# Side-chain edits in an antibody Fv against mercuric reductase

The target was mercuric reductase from Pseudomonadota, the enzyme that reduces toxic mercury ions to elemental mercury. The sequence used may represent a single domain.

Target sequence: MKTTTFKIEGMNCDACANTIRKLVEKEPGVRMAEVSFDERSARVLYDPQSIEEERLVDTIQKPGFRVVARG

Starting Fv: VH: EVQLVESGGGLVQPGGSLKLSCAASGFTSNSKLMNWVRQAPGKGLEWVARIVLMFGLPDTYYADSVKDRFTISRDDSKNTAYLQMNNLKTEDTAVYYCARGLVGRGLPFEYWGQGTLVTVSS VL: QTVVTQEPSLTVSPGGTVTLTCGSSTGAVTTNDNANWVQQKPGQAPRGLIGSTNNKASGTPARFSGSLLGGKAALTLSGVQPEDEAEYYCLLRYSSLWVFGGGTKLTVL

Modelled complex:
Amino acid sequence: MKTTTFKIEGMNCDACANTIRKLVEKEPGVRMAEVSFDERSARVLYDPQSIEEERLVDTIQKPGFRVVARG
Amino acid sequence: EVQLVESGGGLVQPGGSLKLSCAASGFTSNSKLMNWVRQAPGKGLEWVARIVLMFGLPDTYYADSVKDRFTISRDDSKNTAYLQMNNLKTEDTAVYYCARGLVGRGLPFEYWGQGTLVTVSS
Amino acid sequence: QTVVTQEPSLTVSPGGTVTLTCGSSTGAVTTNDNANWVQQKPGQAPRGLIGSTNNKASGTPARFSGSLLGGKAALTLSGVQPEDEAEYYCLLRYSSLWVFGGGTKLTVL
């Protein structure tokens, strides 16, 4: 299991954070996600053999959010 | 009611160390984010540091002026944040405040403590 | 490097309307800059008024509103009261760091 934190722009309310969490948690290979509107970031726990970090970025960006950093 | 109380300030010589505490009470949820902000006498506010918990794992961030000298930490069992200040300089003289908000509100500076005075002088 | 700029002082009559601004040296202020407004009265601890551009803190009077105006964050007070005489700080978030403006001293005459 691996944990990555994504810094996200376009998150303007707590409802946005819940949307991102739900989308990310639906991905096969994701165990769980915590998304913070207060920090404009998401931390994702996932299996790197089942899903790549770039797929998680694409999932976050598809509804219009922007990943501006990760680590 | 919600309350933040800073403590640990005092007089210290340049090069010395102090550890500040910020005790939180009356909040309905565990603090996941805490900020330290300082105000030099007669001056404006300056952001110092913050600590963020996600999955119970801390991320810490520091202003350039204090990076590598100050360390922010927390003890969840005491609902308390700390600021360890090492190699103190006269320009670190200030009232130090902690500040936080409620989770998910987007108001990270909503609540403030009363401040604790740190004086760095020979 | 990064500078947040506020008017040093403003004066308004009781019942009047005043707008304080908060500019960024890096460009136009947007919702991604996460503007916050903090009030400090003489001899007191600060209190939060507004975060995330326009979210009011609990206890922020209705006469305060936050917005974006002309590429800056703005705090508008409508129907100013004598107790609004204070110093007002804005702060913006740059990446993972917060930067305060120099503060605006609001005088109510």

The site covered several strands and their neighboring loops. It centered on the target's Met32 to Leu45 stretch, where acidic Glu34, Asp38 and Glu39 mixed with basic Arg40 and Arg43, and extended to the segment from Lys7 to Asn12.

All structures and binding changes here were predicted by computation, and none was measured. Binder residues are marked heavy or light, and residues without a chain label belong to the target. Numbering runs sequentially along each chain. The baseline is the best design so far, initially the starting Fv.

## Design 1: heavy R50P

With heavy R50P in place, predicted binding was far worse than the baseline's. Heavy Arg50 in CDR-H2 had rested against Glu39 and formed a salt bridge with it. The variant could not be placed reliably, but proline removes that charge and may also have distorted the backbone. The edit was dropped.

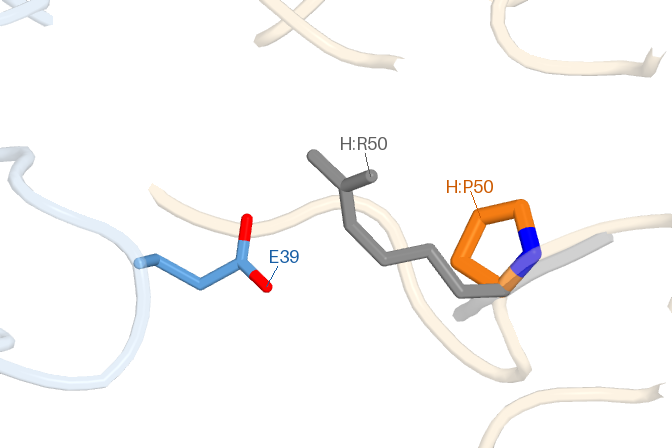
Heavy R50P near target Glu39, overlaid on the earlier pose, with the old side chain gray, the new one orange and the target blue. Here and below, any dashes link polar atoms that lie close in one sampled model; the text counts only contacts that most of the models share.

## Design 2: heavy F55Y/L107R

The heavy F55Y/L107R variant was predicted to be a much weaker binder than the baseline and was set aside. Heavy Phe55 in CDR-H2 had covered Met32, Ala33, Glu34, Arg43 and Val44, while heavy Leu107 in CDR-H3 only grazed Asp38. Both replacements added polarity, but no dependable model emerged to show which was at fault.

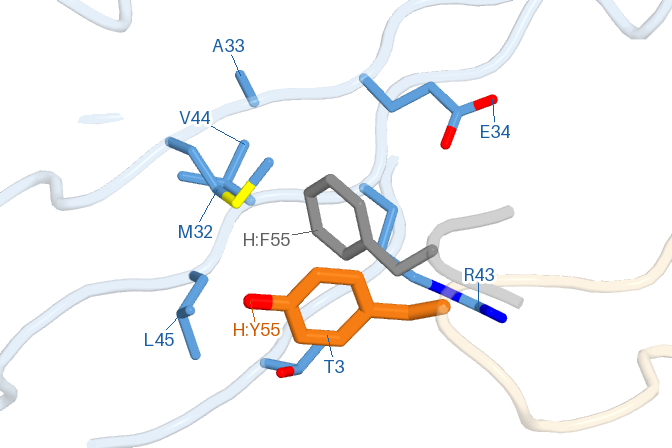
Heavy F55Y overlaid on the earlier pose, beside target Met32, Ala33, Glu34, Arg43 and Val44.

## Design 3: heavy L33D/light R93N

Following heavy L33D/light R93N, the Fv was expected to bind more weakly, so the baseline stayed. Light Arg93 in CDR-L3 had held Glu39 by a salt bridge and a hydrogen bond to its backbone, whereas asparagine made no lasting contact. In CDR-H1, heavy Asp33 put a negative charge near the same glutamate, which leucine had only brushed. Both edits plausibly made the surroundings less welcoming to Glu39.

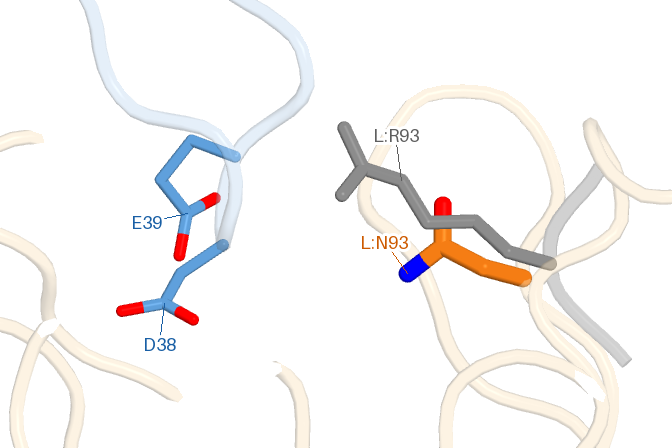
Light R93N with target Asp38 and Glu39.

## Design 4: heavy F55V

As for heavy F55V, modelled binding stayed about where it was. Valine kept the packing against Met32 and Arg43 and the backbone hydrogen bond to Glu34, but covered less of the strands than phenylalanine. It gained a backbone bond to Arg43 as heavy Met54 lost one. An aromatic ring therefore seemed dispensable here, though the baseline was retained.

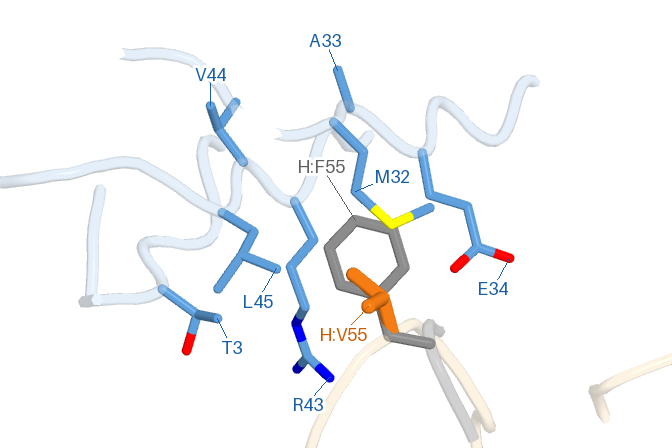
Heavy F55V among target Met32, Ala33, Glu34, Arg43 and Val44.

## Design 5: heavy R50H/light T31L

The edits were heavy R50H/light T31L, and the predicted outcome was a decline. Histidine reduced the salt bridge with Glu39 to a hydrogen bond. In CDR-L1, light Leu31 leaned on Asn12, where threonine had made a hydrogen bond. Either loss of polar pairing could have mattered, and neither edit was kept.

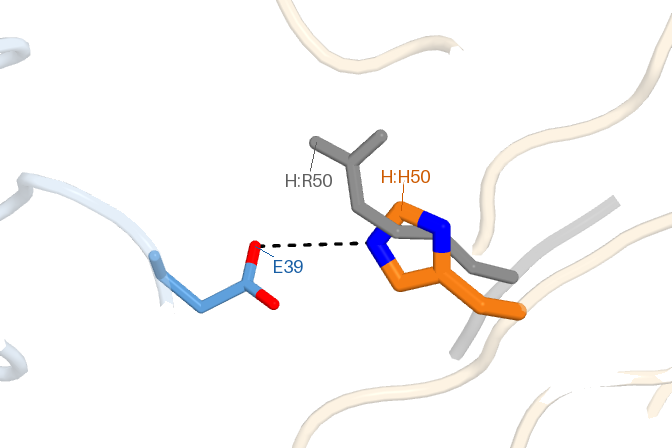
Heavy R50H beside target Glu39.

## Design 6: heavy K32F/G104Q

With heavy K32F/G104Q, the target was engaged far less well in the prediction, and the baseline stood. Heavy Lys32 in CDR-H1 had formed a salt bridge with Glu34, which phenylalanine cannot do. Heavy Gly104 in CDR-H3 had bonded to Asp38 through its backbone, an arrangement a side chain might disturb. The variant's placement was too uncertain to check either idea.

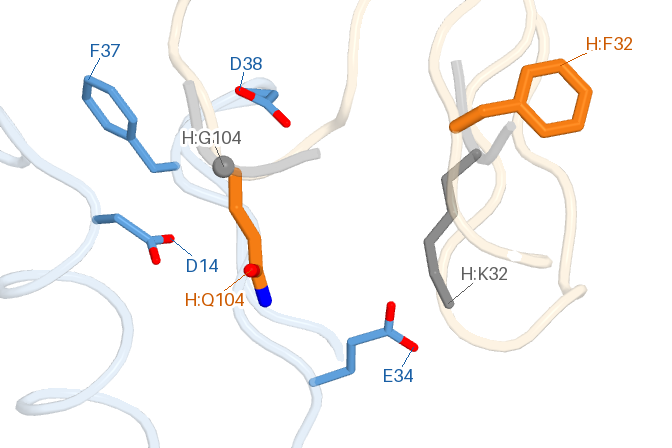
Heavy K32F/G104Q overlaid on the earlier pose, with target Asp14, Glu34, Phe37 and Asp38.

## Design 7: heavy V103S/light N32G

Built from the baseline, heavy V103S/light N32G was computed to be the weaker binder and was discarded. Heavy position 103 in CDR-H3 hardly reached Asp38 with either side chain. Light Asn32 in CDR-L1 had lain against Glu9 and hydrogen-bonded to the Gly10 backbone, and glycine did neither. That seemed the likelier cause, although some CDR-H2 contacts with Glu39 and Arg43 also disappeared.

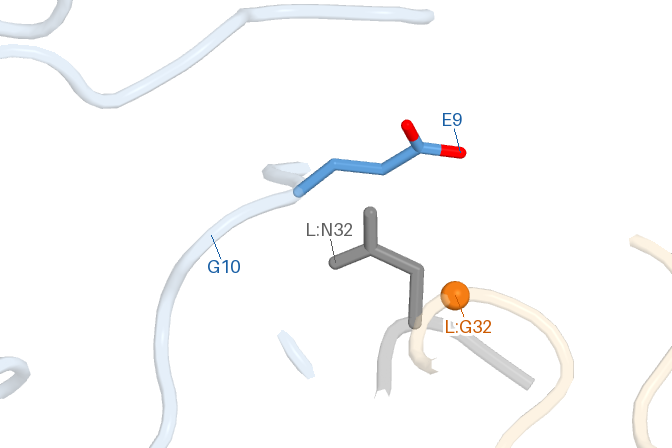
Light N32G with target Glu9 and Gly10.

## Design 8: light S52N

After light S52N, predicted binding was weaker, so serine stayed. Light Ser52 in CDR-L2 had hydrogen-bonded to Arg40. Asparagine can form such bonds too, but the variant had no trustworthy pose, so the contacts left this result unexplained.

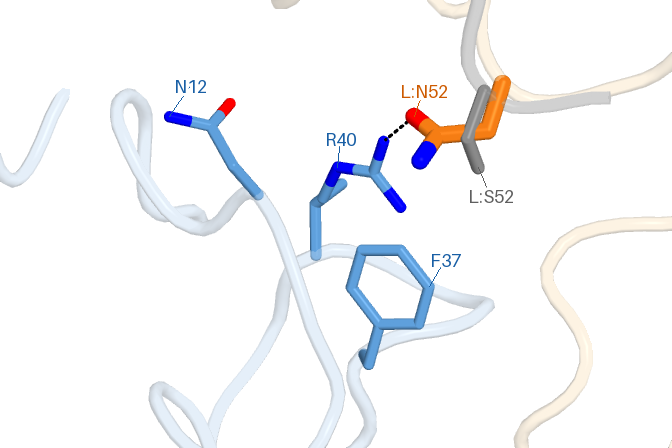
Light S52N near target Asn12, Phe37 and Arg40.

## Design 9: heavy L57W/light N32L

When it came to heavy L57W/light N32L, modelled binding got much worse, and both edits were dropped. Heavy Leu57 in CDR-H2 had made a backbone hydrogen bond to Arg43, and bulky tryptophan may have unsettled that loop. Light Leu32 lacked the amide that had bonded to the Gly10 backbone. The complex could not be modelled with confidence, leaving both explanations tentative.

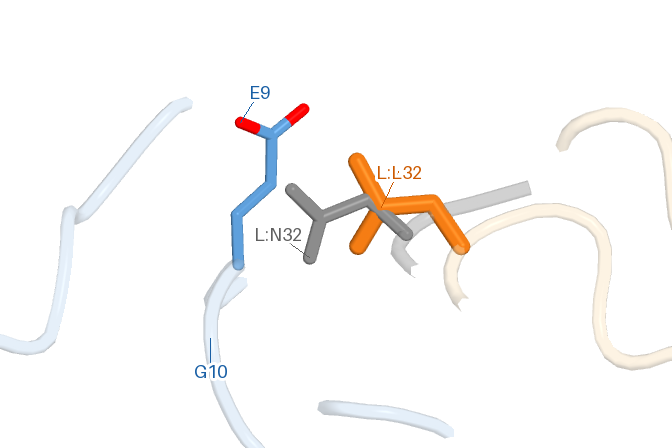
Light N32L beside target Glu9 and Gly10.

## Design 10: heavy M54F/light N55K

The binder received heavy M54F/light N55K, and the predicted outcome was an improvement. In CDR-H2, heavy Phe54 kept methionine's packing on Glu34 and Arg43 but exchanged Val35 and Ala42 for Ser36, Glu39 and Ser41. Backbone bonds from heavy positions 54 and 57 to Arg43 were lost.

In CDR-L2, light Lys55 settled against Phe37, which asparagine had only skimmed, and hydrogen-bonded to the Asn12 backbone. Its longer reach may have helped, but the two effects could not be separated. The pair became the baseline.

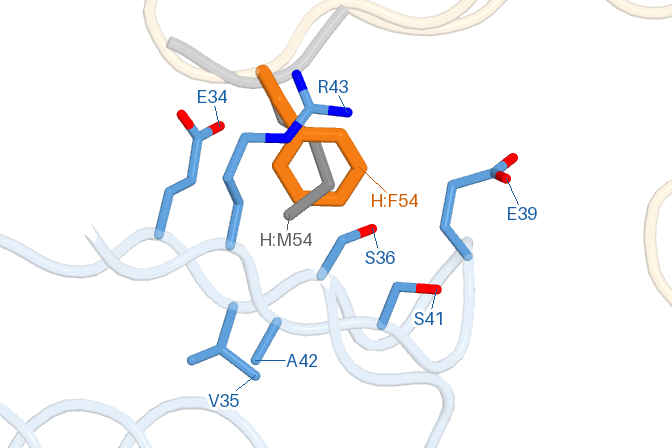
Heavy M54F among target Glu34, Val35, Ser36, Glu39, Ser41, Ala42 and Arg43.

## Design 11: light S96D

With light S96D added, the Fv was predicted to engage the target better than the baseline did. Light Ser96 in CDR-L3 had scarcely reached Lys7, whereas aspartate formed a salt bridge with it. That charge pair apparently outweighed a lost hydrogen bond between light Arg93 and the Glu39 backbone. The edit was carried forward.

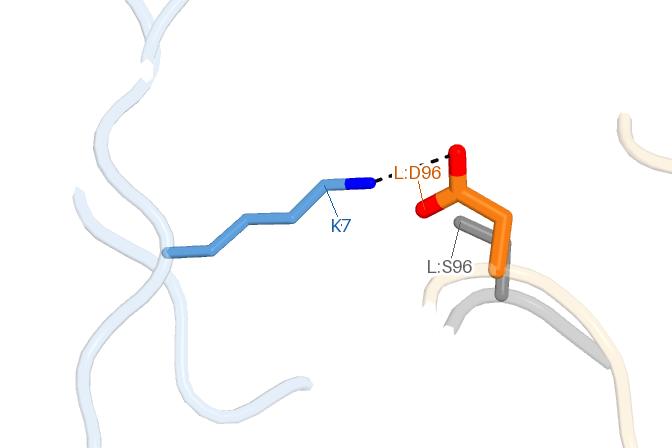
Light S96D beside target Lys7.

## Design 12: heavy R50L/light R93N

The heavy R50L/light R93N variant came out far weaker than the new baseline in the prediction and was rejected. Both arginines had formed salt bridges with Glu39, one from each chain. No reliable binding geometry was found, plausibly because the neutral replacements left that carboxylate without its positive partners.

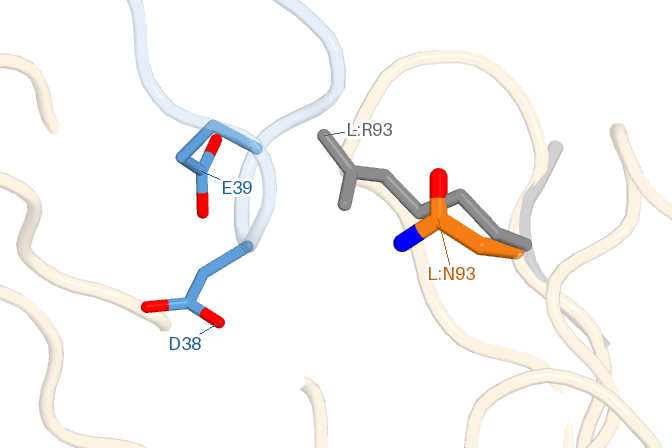
Light R93N overlaid on the earlier pose, with target Asp38 and Glu39.

## Design 13: heavy F55P/G104N

Following heavy F55P/G104N, the Fv was expected to bind much more weakly, leaving the baseline unchanged. Heavy Pro55 lost packing on Ala33 and Arg43 and traded the backbone bond to Glu34 for one to Arg43. Heavy Asn104 kept the Asp38 bond and added contacts with Val35 and Phe37. Proline's missing backbone NH, or strain from replacing glycine, may have outweighed those additions.

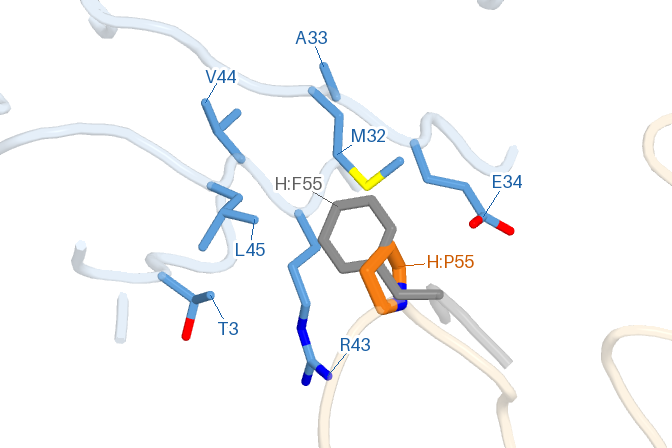
Heavy F55P with target Met32, Ala33, Glu34 and Arg43.

## Design 14: heavy G104E/light D96S

For heavy G104E/light D96S, computed binding got far worse, and neither edit was kept. In place of glycine's backbone bond, heavy Glu104 made hydrogen bonds along Ser36 to Asp38, but it also brought a negative charge close to Asp38. Light Ser96 gave up the helpful Lys7 salt bridge. That reversal probably explained some of the drop, and repulsion may have added to it.

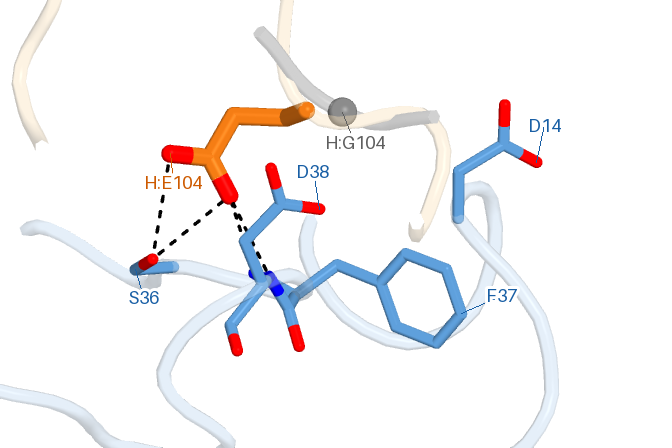
Heavy G104E near target Asp14, Ser36, Phe37 and Asp38.

## Design 15: heavy D59N/light S52D

The change was heavy D59N/light S52D, and the predicted result was a steep decline. In CDR-H2, heavy Asn59 made only a hydrogen bond to Arg43, where aspartate had formed a salt bridge. Light Asp52 did the opposite, turning serine's hydrogen bond with Arg40 into a salt bridge. Perhaps the Arg43 pair mattered more, or light position 52 preferred serine, as design 8 suggested. The baseline held.

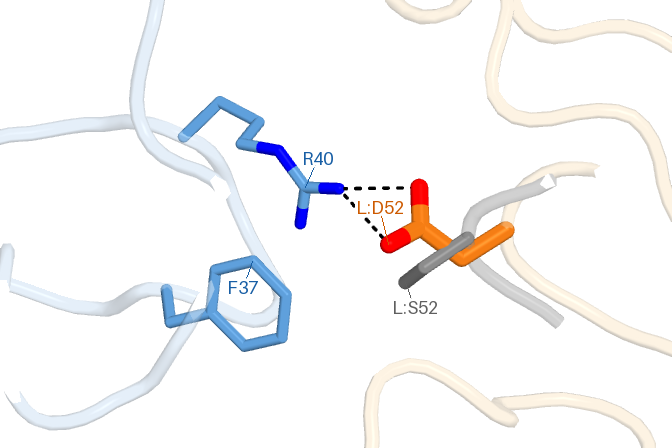
Light S52D with target Phe37 and Arg40.

## Design 16: heavy F54I/light S52V

With heavy F54I/light S52V in place, modelled engagement was far poorer than the baseline's, and the pair was dropped. Valine lacked the hydroxyl that had bonded to Arg40, and branched isoleucine may have fitted poorly where the ring had spread between Glu34 and Arg43. The pose was too doubtful to read new contacts from.

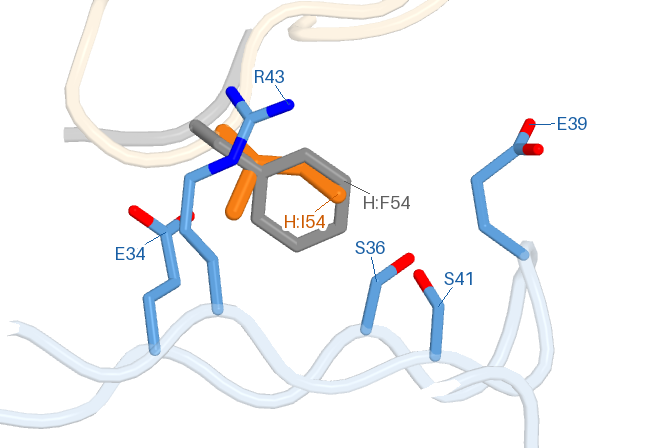
Heavy F54I among target Glu34, Ser36, Glu39, Ser41 and Arg43.

## Design 17: heavy F54M/F55L

Made from the baseline, heavy F54M/F55L was predicted to be the stronger binder. The restored heavy Met54 left Glu39 and Ser41, regaining Val35, Ala42 and its backbone bond to Arg43. Heavy Leu55 kept phenylalanine's contacts and also reached Val44. Hydrogen bonds returned between heavy Leu57 and Arg43, and between light Arg93 and the Glu39 backbone. The two nonaromatic side chains may together have seated CDR-H2 better on the strands. This design became the baseline.

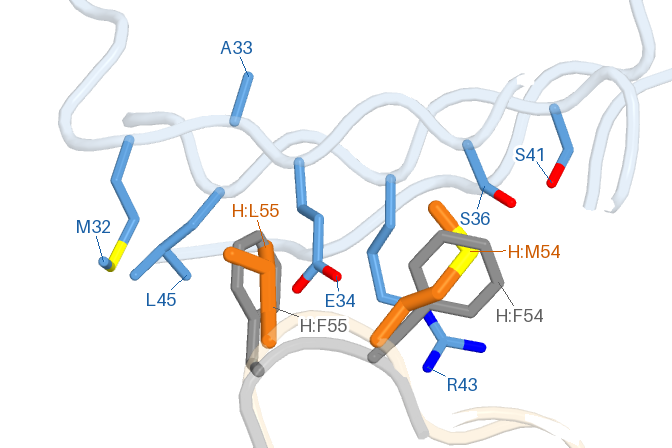
Heavy F54M/F55L with target Met32, Ala33, Glu34, Ser36, Ser41 and Arg43.

## Design 18: heavy V52Y/G104F

After heavy V52Y/G104F, predicted binding was much weaker, so the baseline remained. In CDR-H2, heavy Tyr52 kept valine's contact with Glu39, reached Ser36 and hydrogen-bonded to Glu34. However, heavy Phe104 found no stable contact, and both it and heavy Arg105 lost their backbone bonds to Asp38. Disruption of that CDR-H3 grip was a plausible cause, despite gains such as a salt bridge from light Lys55 to Asp14.

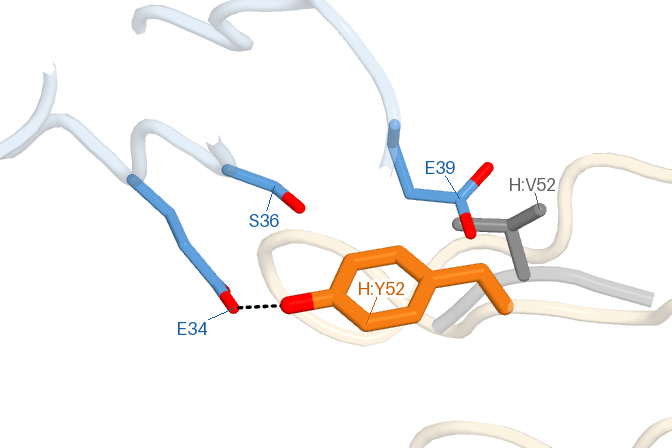
Heavy V52Y beside target Glu34, Ser36 and Glu39.

## The resulting Fv

Design 17 was the best overall, with a confidently modelled interface and far better predicted binding than the start. Its net edits were heavy F55L and light N55K/S96D, since heavy position 54 had returned to methionine.

Final sequence: VH: EVQLVESGGGLVQPGGSLKLSCAASGFTSNSKLMNWVRQAPGKGLEWVARIVLMLGLPDTYYADSVKDRFTISRDDSKNTAYLQMNNLKTEDTAVYYCARGLVGRGLPFEYWGQGTLVTVSS VL: QTVVTQEPSLTVSPGGTVTLTCGSSTGAVTTNDNANWVQQKPGQAPRGLIGSTNKKASGTPARFSGSLLGGKAALTLSGVQPEDEAEYYCLLRYSDLWVFGGGTKLTVL

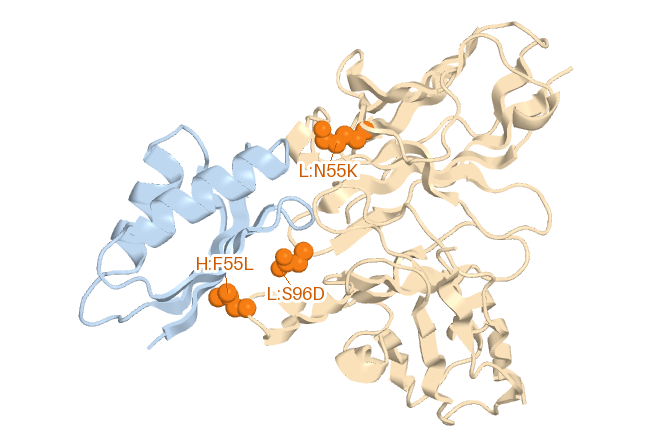
The whole final complex, with the target pale blue, the binder pale orange and side chains that differ from the start as orange spheres.

## What this target wants from a binder

The predictions favored matched charges: heavy Arg50 and light Arg93 around Glu39, heavy Lys32 at Glu34, heavy Asp59 at Arg43, and light Asp96 at Lys7. The last had the cleanest support, coming from a single edit, while most of the others were changed only in pairs.

On the strands, they favored hydrophobic heavy Met54 and Leu55, with CDR-H2 backbone bonds to Glu34 and Arg43 intact. On the light chain, the preferred combination was an amide at light Asn32 for the Gly10 backbone, a small hydroxyl at light Ser52 for Arg40, and the long light Lys55 against Phe37.

The predictions argued against removing positive charge around Glu39, placing acids beside Asp38 or Glu39, and putting proline at heavy position 50 or 55. They also favored keeping heavy Gly104, whose backbone held Asp38 together with heavy Arg105 and Gly106. Every design that replaced it fared far worse, even when it added contacts, although each also carried a second edit.